# Supplementary Note: Nanobody Substitutions at a Mixed Hydrophobic and Charged Site on CheW

The target is the chemotaxis protein CheW from Pseudorhodoferax sp. Leaf265, a member of the family of adaptors that link chemoreceptors to the kinase CheA. The site poses a mixed chemical problem. Aliphatic side chains offer a surface that rewards burial of nonpolar groups, but arginines, a lysine and a glutamate lie among them, so a binder must fill the greasy patches and also place its charges with care. Every structure and every change in binding described here is computed; none has been measured.

Target sequence (CheW): MHEGVTHKVLSFELGPETYGIDIRKVQEVRSFESPTPLPDTPDWLLGVTNLRGTVVPIVDLRIRLGLPAQFEQRTVTAVLDLGSRTTGIVVDGVSDVLELRVDDMRALPLGASPDRAGVLGLANVSEHGQTRPLILLDPAALLGHLPQPDSAQAQA

Starting binder sequence (nanobody): QVQLVESGGGLVQAGGSLRLSCAASGLTFSLALMGWFRQAPGKEREFVAAINLFRETDYADSVKGRFTISRDNSKNTQYLQMNSLKPEDTAVYYCAASYRLRSRDEEDFDYWGQGTQVTVSS

Backbone model:
Amino acid sequence: MHEGVTHKVLSFELGPETYGIDIRKVQEVRSFESPTPLPDTPDWLLGVTNLRGTVVPIVDLRIRLGLPAQFEQRTVTAVLDLGSRTTGIVVDGVSDVLELRVDDMRALPLGASPDRAGVLGLANVSEHGQTRPLILLDPAALLGHLPQPDSAQAQA
Amino acid sequence: QVQLVESGGGLVQAGGSLRLSCAASGLTFSLALMGWFRQAPGKEREFVAAINLFRETDYADSVKGRFTISRDNSKNTQYLQMNSLKPEDTAVYYCAASYRLRSRDEEDFDYWGQGTQVTVSS
């Protein structure tokens, strides 16, 4: 039980800001490879890929958050286990695994706007003796509008 | 395409030390979870140690405090320093790799070496 003590997050960069997601949701980190595009989807849904027999949608988190989306050698796909589904997110790079104490968390006042769906709040984290801000994401909330690739596969 | 090549195995007396190396090619080594498994005669293959891209380490209880895993990303090579060796450490040691962030399960490791024999005599 980690009640009120520590909470580990994978930290990663998107533009000038540092973001974090619960490390327990991260299944894999791998180099970006172009997925198979899907028609009639938002520009931030890059497509799907086959990972060990599972069709996994790939979301470009930089595009989803309105940031520049350049594909460089540091660009990675983090594969997330969101319970009922597996989803890949593309980010500018991964940084570290950081411990986040409950006392370091600050919820956003009045909740997040619809344009910032999936932002849980801000946290201060200690790294090399320095405190820095981190934007906490809930990827399930952020990715709730994805197409249903399982239904498309079943029809074929 | 992915190759994992172990070296450094051999015969050593109990209480001695060996250092295993595993050179990797054909994968993105800097992102990989690198691991060691071993299989003694008549036993199932078991997890020994792993080190991920953030250099977080994981050790089986039977080797904790005696074995140290490390990696050198500039050489695409991982190492297993084995100290205070016991006859029970006798096994074929396998290098393994995965893009999972953490795992002890051999099914989660996609890439395997041919293995190197370590024999610890009494």
């Amino acid at each position: 039980m980690h009640e009120g003590v520590t909470h580990k997050v994978l930290s990663f960069e998107l533009g000038p800001e540092t973001y974090g997601i619960d490390i327990r949701k991260v299944q894999e980190v791998r180099s970006f490879e172009s997925p198979t595009p899907l028609p009639d989807t938002p520009d931030w849904l890059l497509g799907v890929t086959n990972l060990r027999g599972t069709v996994v949608p790939i979301v470009d988190l930089r595009i989803r958050l309105g940031l520049p989306a350049q594909f460089e050698q540091r660009t990675v796909t983090a594969v997330l286990d969101l319970g009922s589904r597996t989803t890949g997110i593309v980010v500018d790079g991964v940084s570290d695994v950081l411990e986040l104490r409950v006392d370091d968390m600050r919820a956003l006042p009045l909740g997040a706007s619809p344009d910032r769906a999936g932002v849980l709040g801000l946290a201060n984290v200690s790294e090399h003796g320095q405190t820095r801000p981190l934007i906490l994401l809930d990827p399930a909330a952020l990715l709730g509008h994805l197409p249903q690739p399982d239904s498309a596969q079943a029809q074929a | 395409q992915v190759q994992l090549v172990e070296s450094g195995g051999g015969l050593v007396q109990a209480g001695g030390s060996l250092r295993l190396s595993c050179a990797a090619s054909g994968l993105t080594f800097s992102l990989a979870l690198m691991g060691w498994f071993r299989q003694a005669p008549g036993k199932e293959r078991e997890f020994v140690a792993a080190i991920n891209l953030f250099r977080e380490t994981d050790y089986a209880d039977s080797v904790k405090g005696r074995f140290t895993i490390s990696r050198d990303n500039s050489k695409n090579t991982q190492y297993l320093q084995m100290n205070s060796l016991k006859p029970e450490d006798t096994a074929v040691y396998y290098c393994a790799a995965s893009y999972r962030l953490r795992s002890r399960d051999e099914e989660d490791f996609d890439y395997w070496g041919q293995g190197t024999q370590v024999t610890v005599s009494s």

Numbering runs sequentially along each chain as shown, without an antibody numbering scheme.

In the starting model, all three binder loops take part. In CDR1, T28 hydrogen-bonds to target S31, and L31 packs against target R30 and S31. In CDR2, F54 covers target L10, V94, D96 and V97. In CDR3, Y99 pairs backbone to backbone with target V29 and lies against R30, while L101 pairs in the same way with Q27 and packs on I23 and V26. Binder D110 forms a salt bridge with target R52, and binder R100 sits close to that same arginine, a pairing of like charges. This design is the first running best.

## T28F, Y99K and D108E

This variant combines one CDR1 substitution, T28F, with two in CDR3, Y99K and D108E. It is strongly disfavored by the calculation, and the running best is unchanged. In the running best, T28 hydrogen-bonds to target S31, Y99 joins V29 through the backbone and packs on R30, and D108 only grazes R52. The model finds no reliable placement for the variant, so no new contacts can be described. One likely contributor is K99, which would bring positive charge toward target R30, but the three substitutions are not separated.

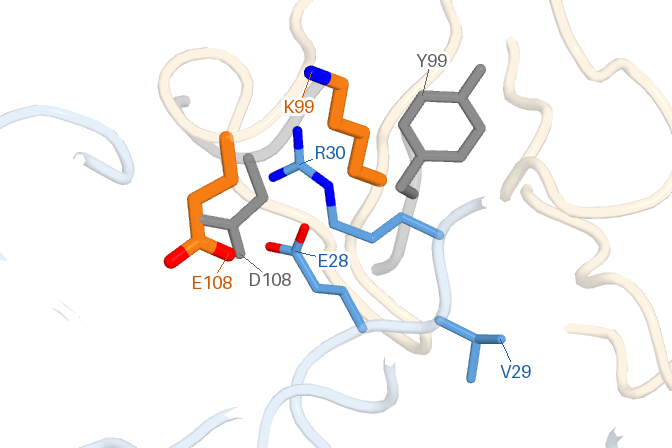
Y99K and D108E near target residues E28, V29 and R30, with the old side chains in gray, the new ones in orange and the target's residues in blue. Dashes in these pictures mark polar contacts in a single prediction; the text goes by what most predictions agree on, which may be fewer bonds.

## F54M, E56P and Y99W

Here F54M and E56P alter CDR2, and Y99W alters CDR3. The combination is predicted to be severely damaging and is not carried forward. F54 supplies an aromatic face to target L10, V94, D96 and V97; E56 has only a marginal contact with V97; Y99 holds V29 and R30. With no dependable pose for the variant, its contacts remain unknown. Methionine keeps position 54 nonpolar but gives up the aromatic ring, which may matter here. The share owed to each substitution cannot be told.

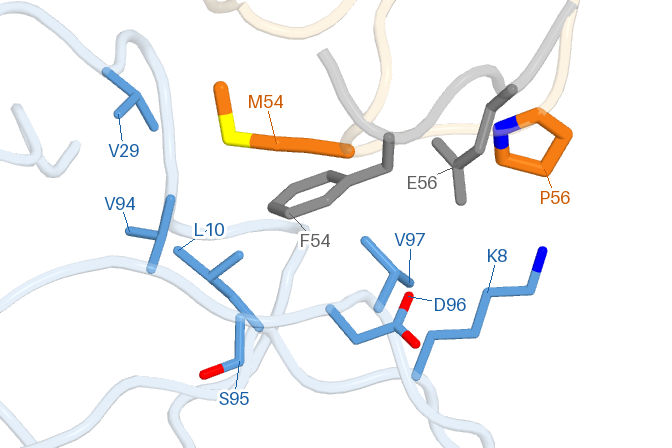
F54M and E56P, with the variant laid onto the earlier design's pose, near target residues K8, L10, V29, V94, S95, D96 and V97.

## F54W and S98R

F54W enlarges the CDR2 aromatic, and S98R adds a positive charge in CDR3. The calculation disfavors this variant by a large margin, and the running best stays in place. F54 packs on target L10, V94, D96 and V97, while S98 lies at the edge of contact with target R52. No trustworthy arrangement emerges for the pair. Arginine at 98 would place like charge near R52, a plausible source of trouble, though the bulkier tryptophan could equally be responsible.

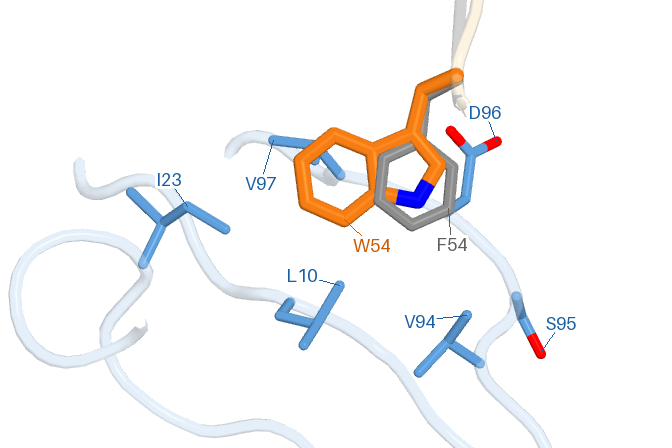
F54W, with the variant laid onto the earlier design's pose, near target residues L10, I23, V94, S95, D96 and V97.

## L31I and D110L

L31I reshapes an aliphatic side chain in CDR1, and D110L removes a negative charge from CDR3. Together they are predicted to be highly damaging, so neither is kept. L31 packs on target R30 and S31, and D110 makes the salt bridge with target R52. The variant's pose is too uncertain to show what replaces them. Leucine cannot pair with an arginine, so loss of the salt bridge is a reasonable suspect; the effect of L31I alone stays unknown.

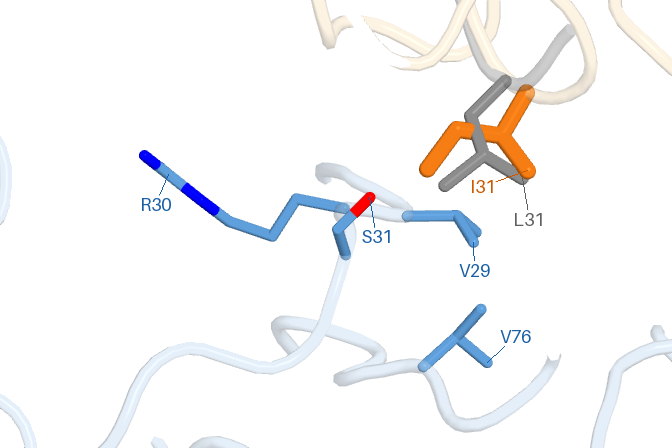
L31I near target residues V29, R30, S31 and V76.

## S98N and Y99F

Both substitutions are in CDR3: S98N exchanges one small polar side chain for a somewhat larger one, and Y99F removes a hydroxyl. The variant is favored by the calculation and becomes the running best, carrying N98 and F99 forward. F99 retains everything listed for Y99, namely the backbone pairing with target V29 and the packing on R30. N98 loses the slight contact that S98 had with R52, and F54 no longer packs on V94. These contacts do not account for the gain, and this comparison does not divide it between the two substitutions.

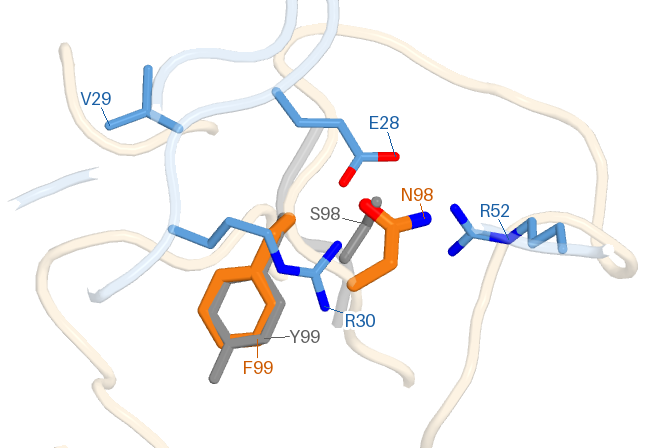
Y99F and S98N near target residues E28, V29, R30 and R52.

## D110Y

A single CDR3 substitution, D110Y, replaces an acid with a large aromatic. It is disfavored, and D110 stays. The aspartate forms a salt bridge with target R52; the tyrosine packs on the same arginine instead. Contact with R52 therefore survives, but the opposite charge does not. The likely inference is that packing alone does not repay the lost charge pairing.

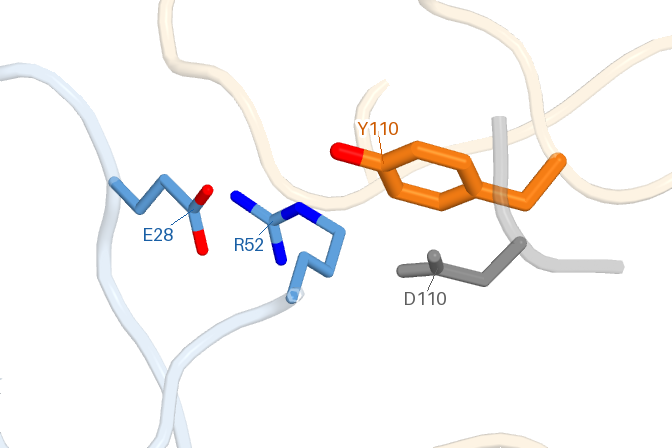
D110Y near target residues E28 and R52.

## N98W, F99Q and D108E

Three CDR3 positions change at once: N98W, F99Q and D108E. The outcome is much worse than the running best, which is retained. Neither N98 nor D108 has a steady target contact beforehand, whereas F99 pairs with the V29 backbone and packs on target R30. The variant yields no pose firm enough to interpret. Glutamine lacks the aromatic surface of phenylalanine, which may weaken the packing at 99, but the tryptophan and the longer acid are confounded with it.

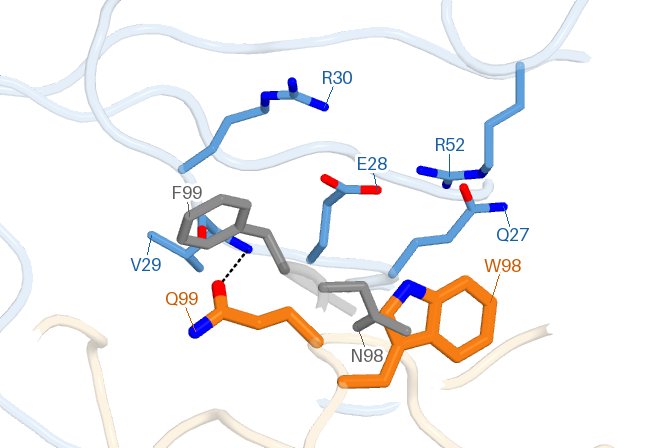
F99Q and N98W near target residues Q27, E28, V29, R30 and R52.

## L101I, F109Y and D110E

This CDR3 variant makes three conservative substitutions: L101I, F109Y and D110E. The set is predicted to be advantageous and is carried forward whole as the running best. I101 keeps its backbone pairing with target Q27 and its packing on V26, but loses I23. Position 109 has no steady target contact before or after. E110 keeps the salt bridge with target R52 and adds one with R30, while also lying close to E28, a like charge. The added salt bridge is a plausible reason for the gain, though the variant does not isolate it.

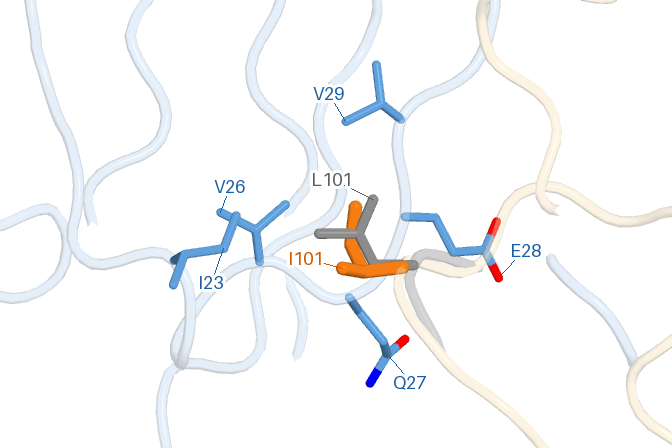
L101I near target residues I23, V26, Q27, E28 and V29.

## F99Y

F99Y restores the CDR3 hydroxyl, alone this time. The substitution is disfavored, and F99 remains in the running best. Y99 keeps the backbone pairing with target V29 and the packing on R30, and also packs on E28. Elsewhere, binder L53 loses its packing on V29. Phenylalanine's less polar ring may simply suit this spot better, although the contacts at 99 itself do not show why.

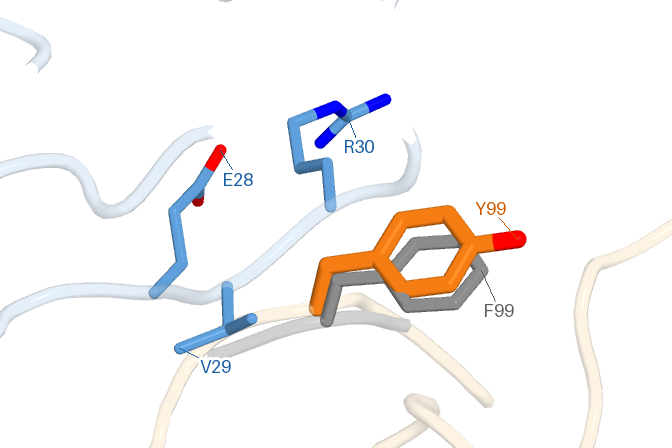
F99Y near target residues E28, V29 and R30.

## L53F

L53F puts an aromatic ring in CDR2, next to F54. It is favored by the calculation, and F53 joins the running best. L53 packs only on target V29; F53 reaches L10, V29, V94 and V97. The neighbors adjust as well: L31 gains packing on V29, and F54 gains I23 while giving up L10 and D96. A larger nonpolar side chain covering more of the aliphatic patch is the likely benefit, and as the only substitution, L53F accounts for the whole predicted change.

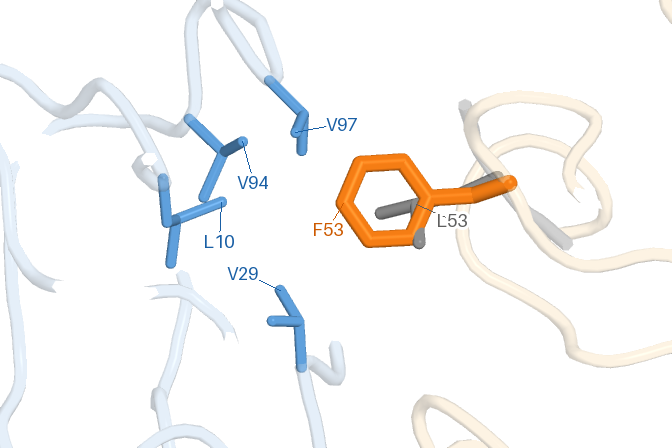
L53F near target residues L10, V29, V94 and V97.

## L31V, I101L and E110R

L31V trims CDR1, while I101L and E110R alter CDR3. This variant is predicted to be very damaging, and none of its substitutions is adopted. L31 packs on target V29 and R30; I101 packs on I23 and V26 and pairs with the Q27 backbone; E110 bridges to R30 and R52 beside E28. No convincing pose replaces this arrangement. E110R reverses the charge facing two target arginines, which probably hurts, but the contributions of L31V and I101L are not resolved.

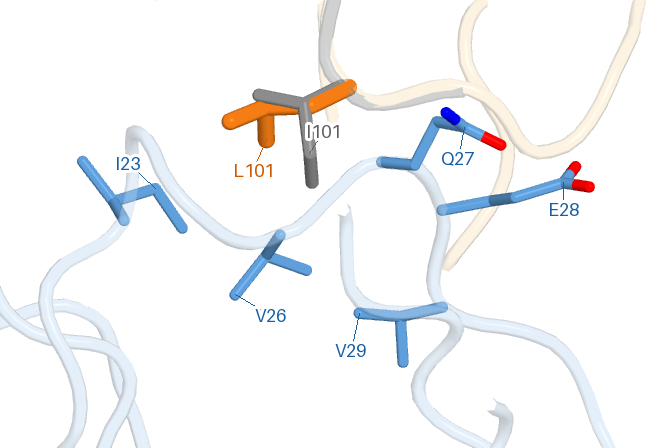
I101L, with the variant laid onto the earlier design's pose, near target residues I23, V26, Q27, E28 and V29.

## I101E

I101E places an acid in the middle of CDR3's nonpolar contact. The calculation disfavors it strongly, and I101 is kept. The isoleucine packs on target I23 and V26, with backbone pairing to Q27; the glutamate variant has no reliably modelled interface. Because nothing else changes, the predicted loss belongs to this substitution. A charged side chain is poorly suited to an aliphatic pocket, the probable cause.

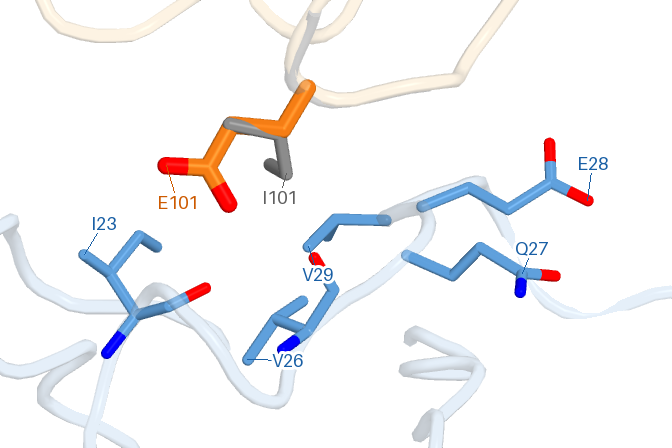
I101E, with the variant laid onto the earlier design's pose, near target residues I23, V26, Q27, E28 and V29.

## F99D and I101F

Two CDR3 contact residues change together: F99D swaps an aromatic for an acid, and I101F swaps an aliphatic for an aromatic. The pair is predicted to be severely damaging, leaving the running best as it is. F99 packs on target R30 and pairs with V29, while I101 covers I23 and V26 and pairs with Q27. The model cannot place the variant with confidence. F99D gives up nonpolar aromatic surface, which may contribute, but the two effects cannot be separated.

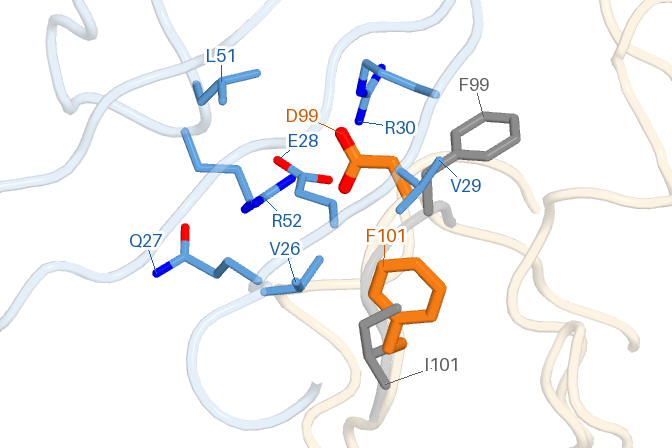
I101F and F99D, with the variant laid onto the earlier design's pose, near target residues V26, Q27, E28, V29, R30, L51 and R52.

## E110D

E110D shortens the CDR3 acid without changing its charge. It is disfavored, so E110 stays. The glutamate forms salt bridges with target R30 and R52 while sitting close to E28. Aspartate keeps only the bridge to R52, although it escapes the like charge of E28, and the backbone of D108 gains a hydrogen bond to R52. The shorter side chain probably costs the second salt bridge, and the other changes do not compensate in the prediction.

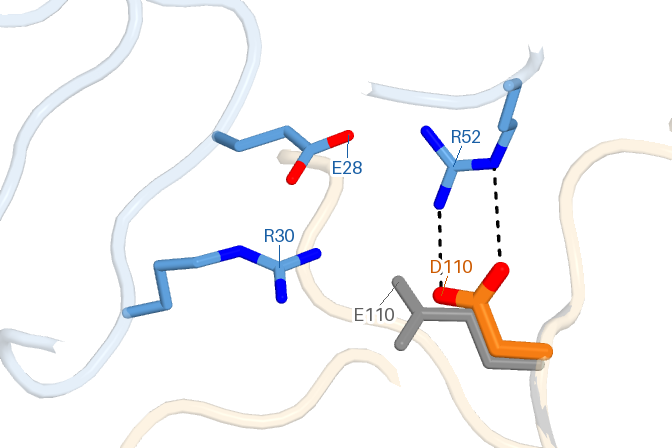
E110D near target residues E28, R30 and R52.

## F99D, R100G and I101F

This variant replaces three consecutive CDR3 residues through F99D, R100G and I101F. It falls far below the running best in the calculation, and none of it is carried forward. F99 and I101 hold the contacts already described with target V29, R30, I23, V26 and Q27; R100 packs on E28 but lies near R52, a like charge. Again no secure pose is available. Removing R100's side chain relieves that repulsion, yet it also removes the packing on E28, and its separate effect is unknown.

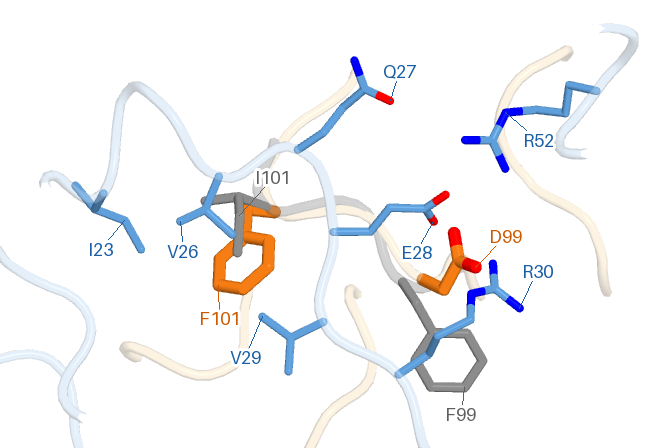
I101F and F99D, with the variant laid onto the earlier design's pose, near target residues I23, V26, Q27, E28, V29, R30 and R52.

## The Final Design

The overall best is the running best reached with L53F. Relative to the starting nanobody it carries L53F, S98N, Y99F, L101I, F109Y and D110E, and it is strongly favored over that start by the calculation. Its predicted interface is only moderately confident. Besides the contacts described above, the final model shows salt bridges from binder E56 to target K8 and from binder D108 to target R52.

Final binder sequence: QVQLVESGGGLVQAGGSLRLSCAASGLTFSLALMGWFRQAPGKEREFVAAINFFRETDYADSVKGRFTISRDNSKNTQYLQMNSLKPEDTAVYYCAANFRIRSRDEEDYEYWGQGTQVTVSS

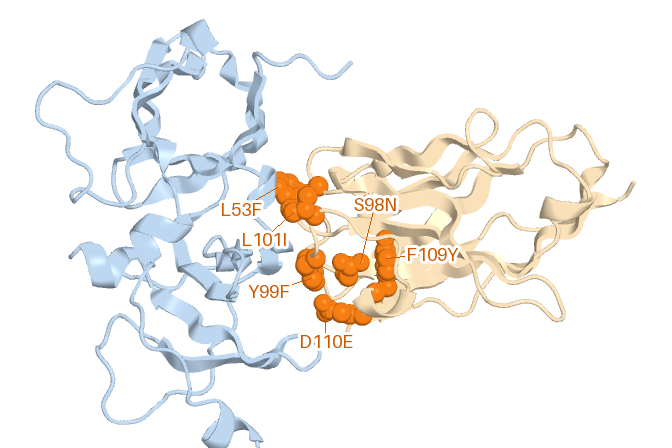
The whole final complex, with the target in pale blue, the binder in pale orange and the side chains that differ from the start as orange spheres.

## What This Target Wants from a Binder

The predictions favor a nonpolar CDR2 surface against target L10, V29, V94 and V97. Phenylalanine at binder position 53 has the clearest support, since L53F is tested alone. Phenylalanine at 54 is also the safer choice: methionine and tryptophan both appear only in failed combinations, so the evidence against them is indirect. The same caution applies to L31 in CDR1, where isoleucine and valine are never tested alone.

In CDR3, position 99 favors phenylalanine. The single reversal to tyrosine is worse, while lysine, tryptophan, glutamine and aspartate all occur in badly disfavored combinations. Position 101 calls for an aliphatic side chain against target I23 and V26. Glutamate there is clearly damaging in the prediction, phenylalanine fails only alongside other substitutions, and the choice between leucine and isoleucine is unsettled.

Position 110 needs a negative charge facing target R30 and R52, with glutamate preferred to aspartate in the direct comparison and tyrosine a poor substitute. Leucine and arginine there also accompany large losses, though never alone. More broadly, the predictions favor avoiding added positive charge near these arginines: lysine at 99 and arginine at 98 or 110 each appear in a strongly disfavored variant, but always with other substitutions. The value of N98 and Y109, which arrive in favorable combinations without steady target contacts of their own, remains open.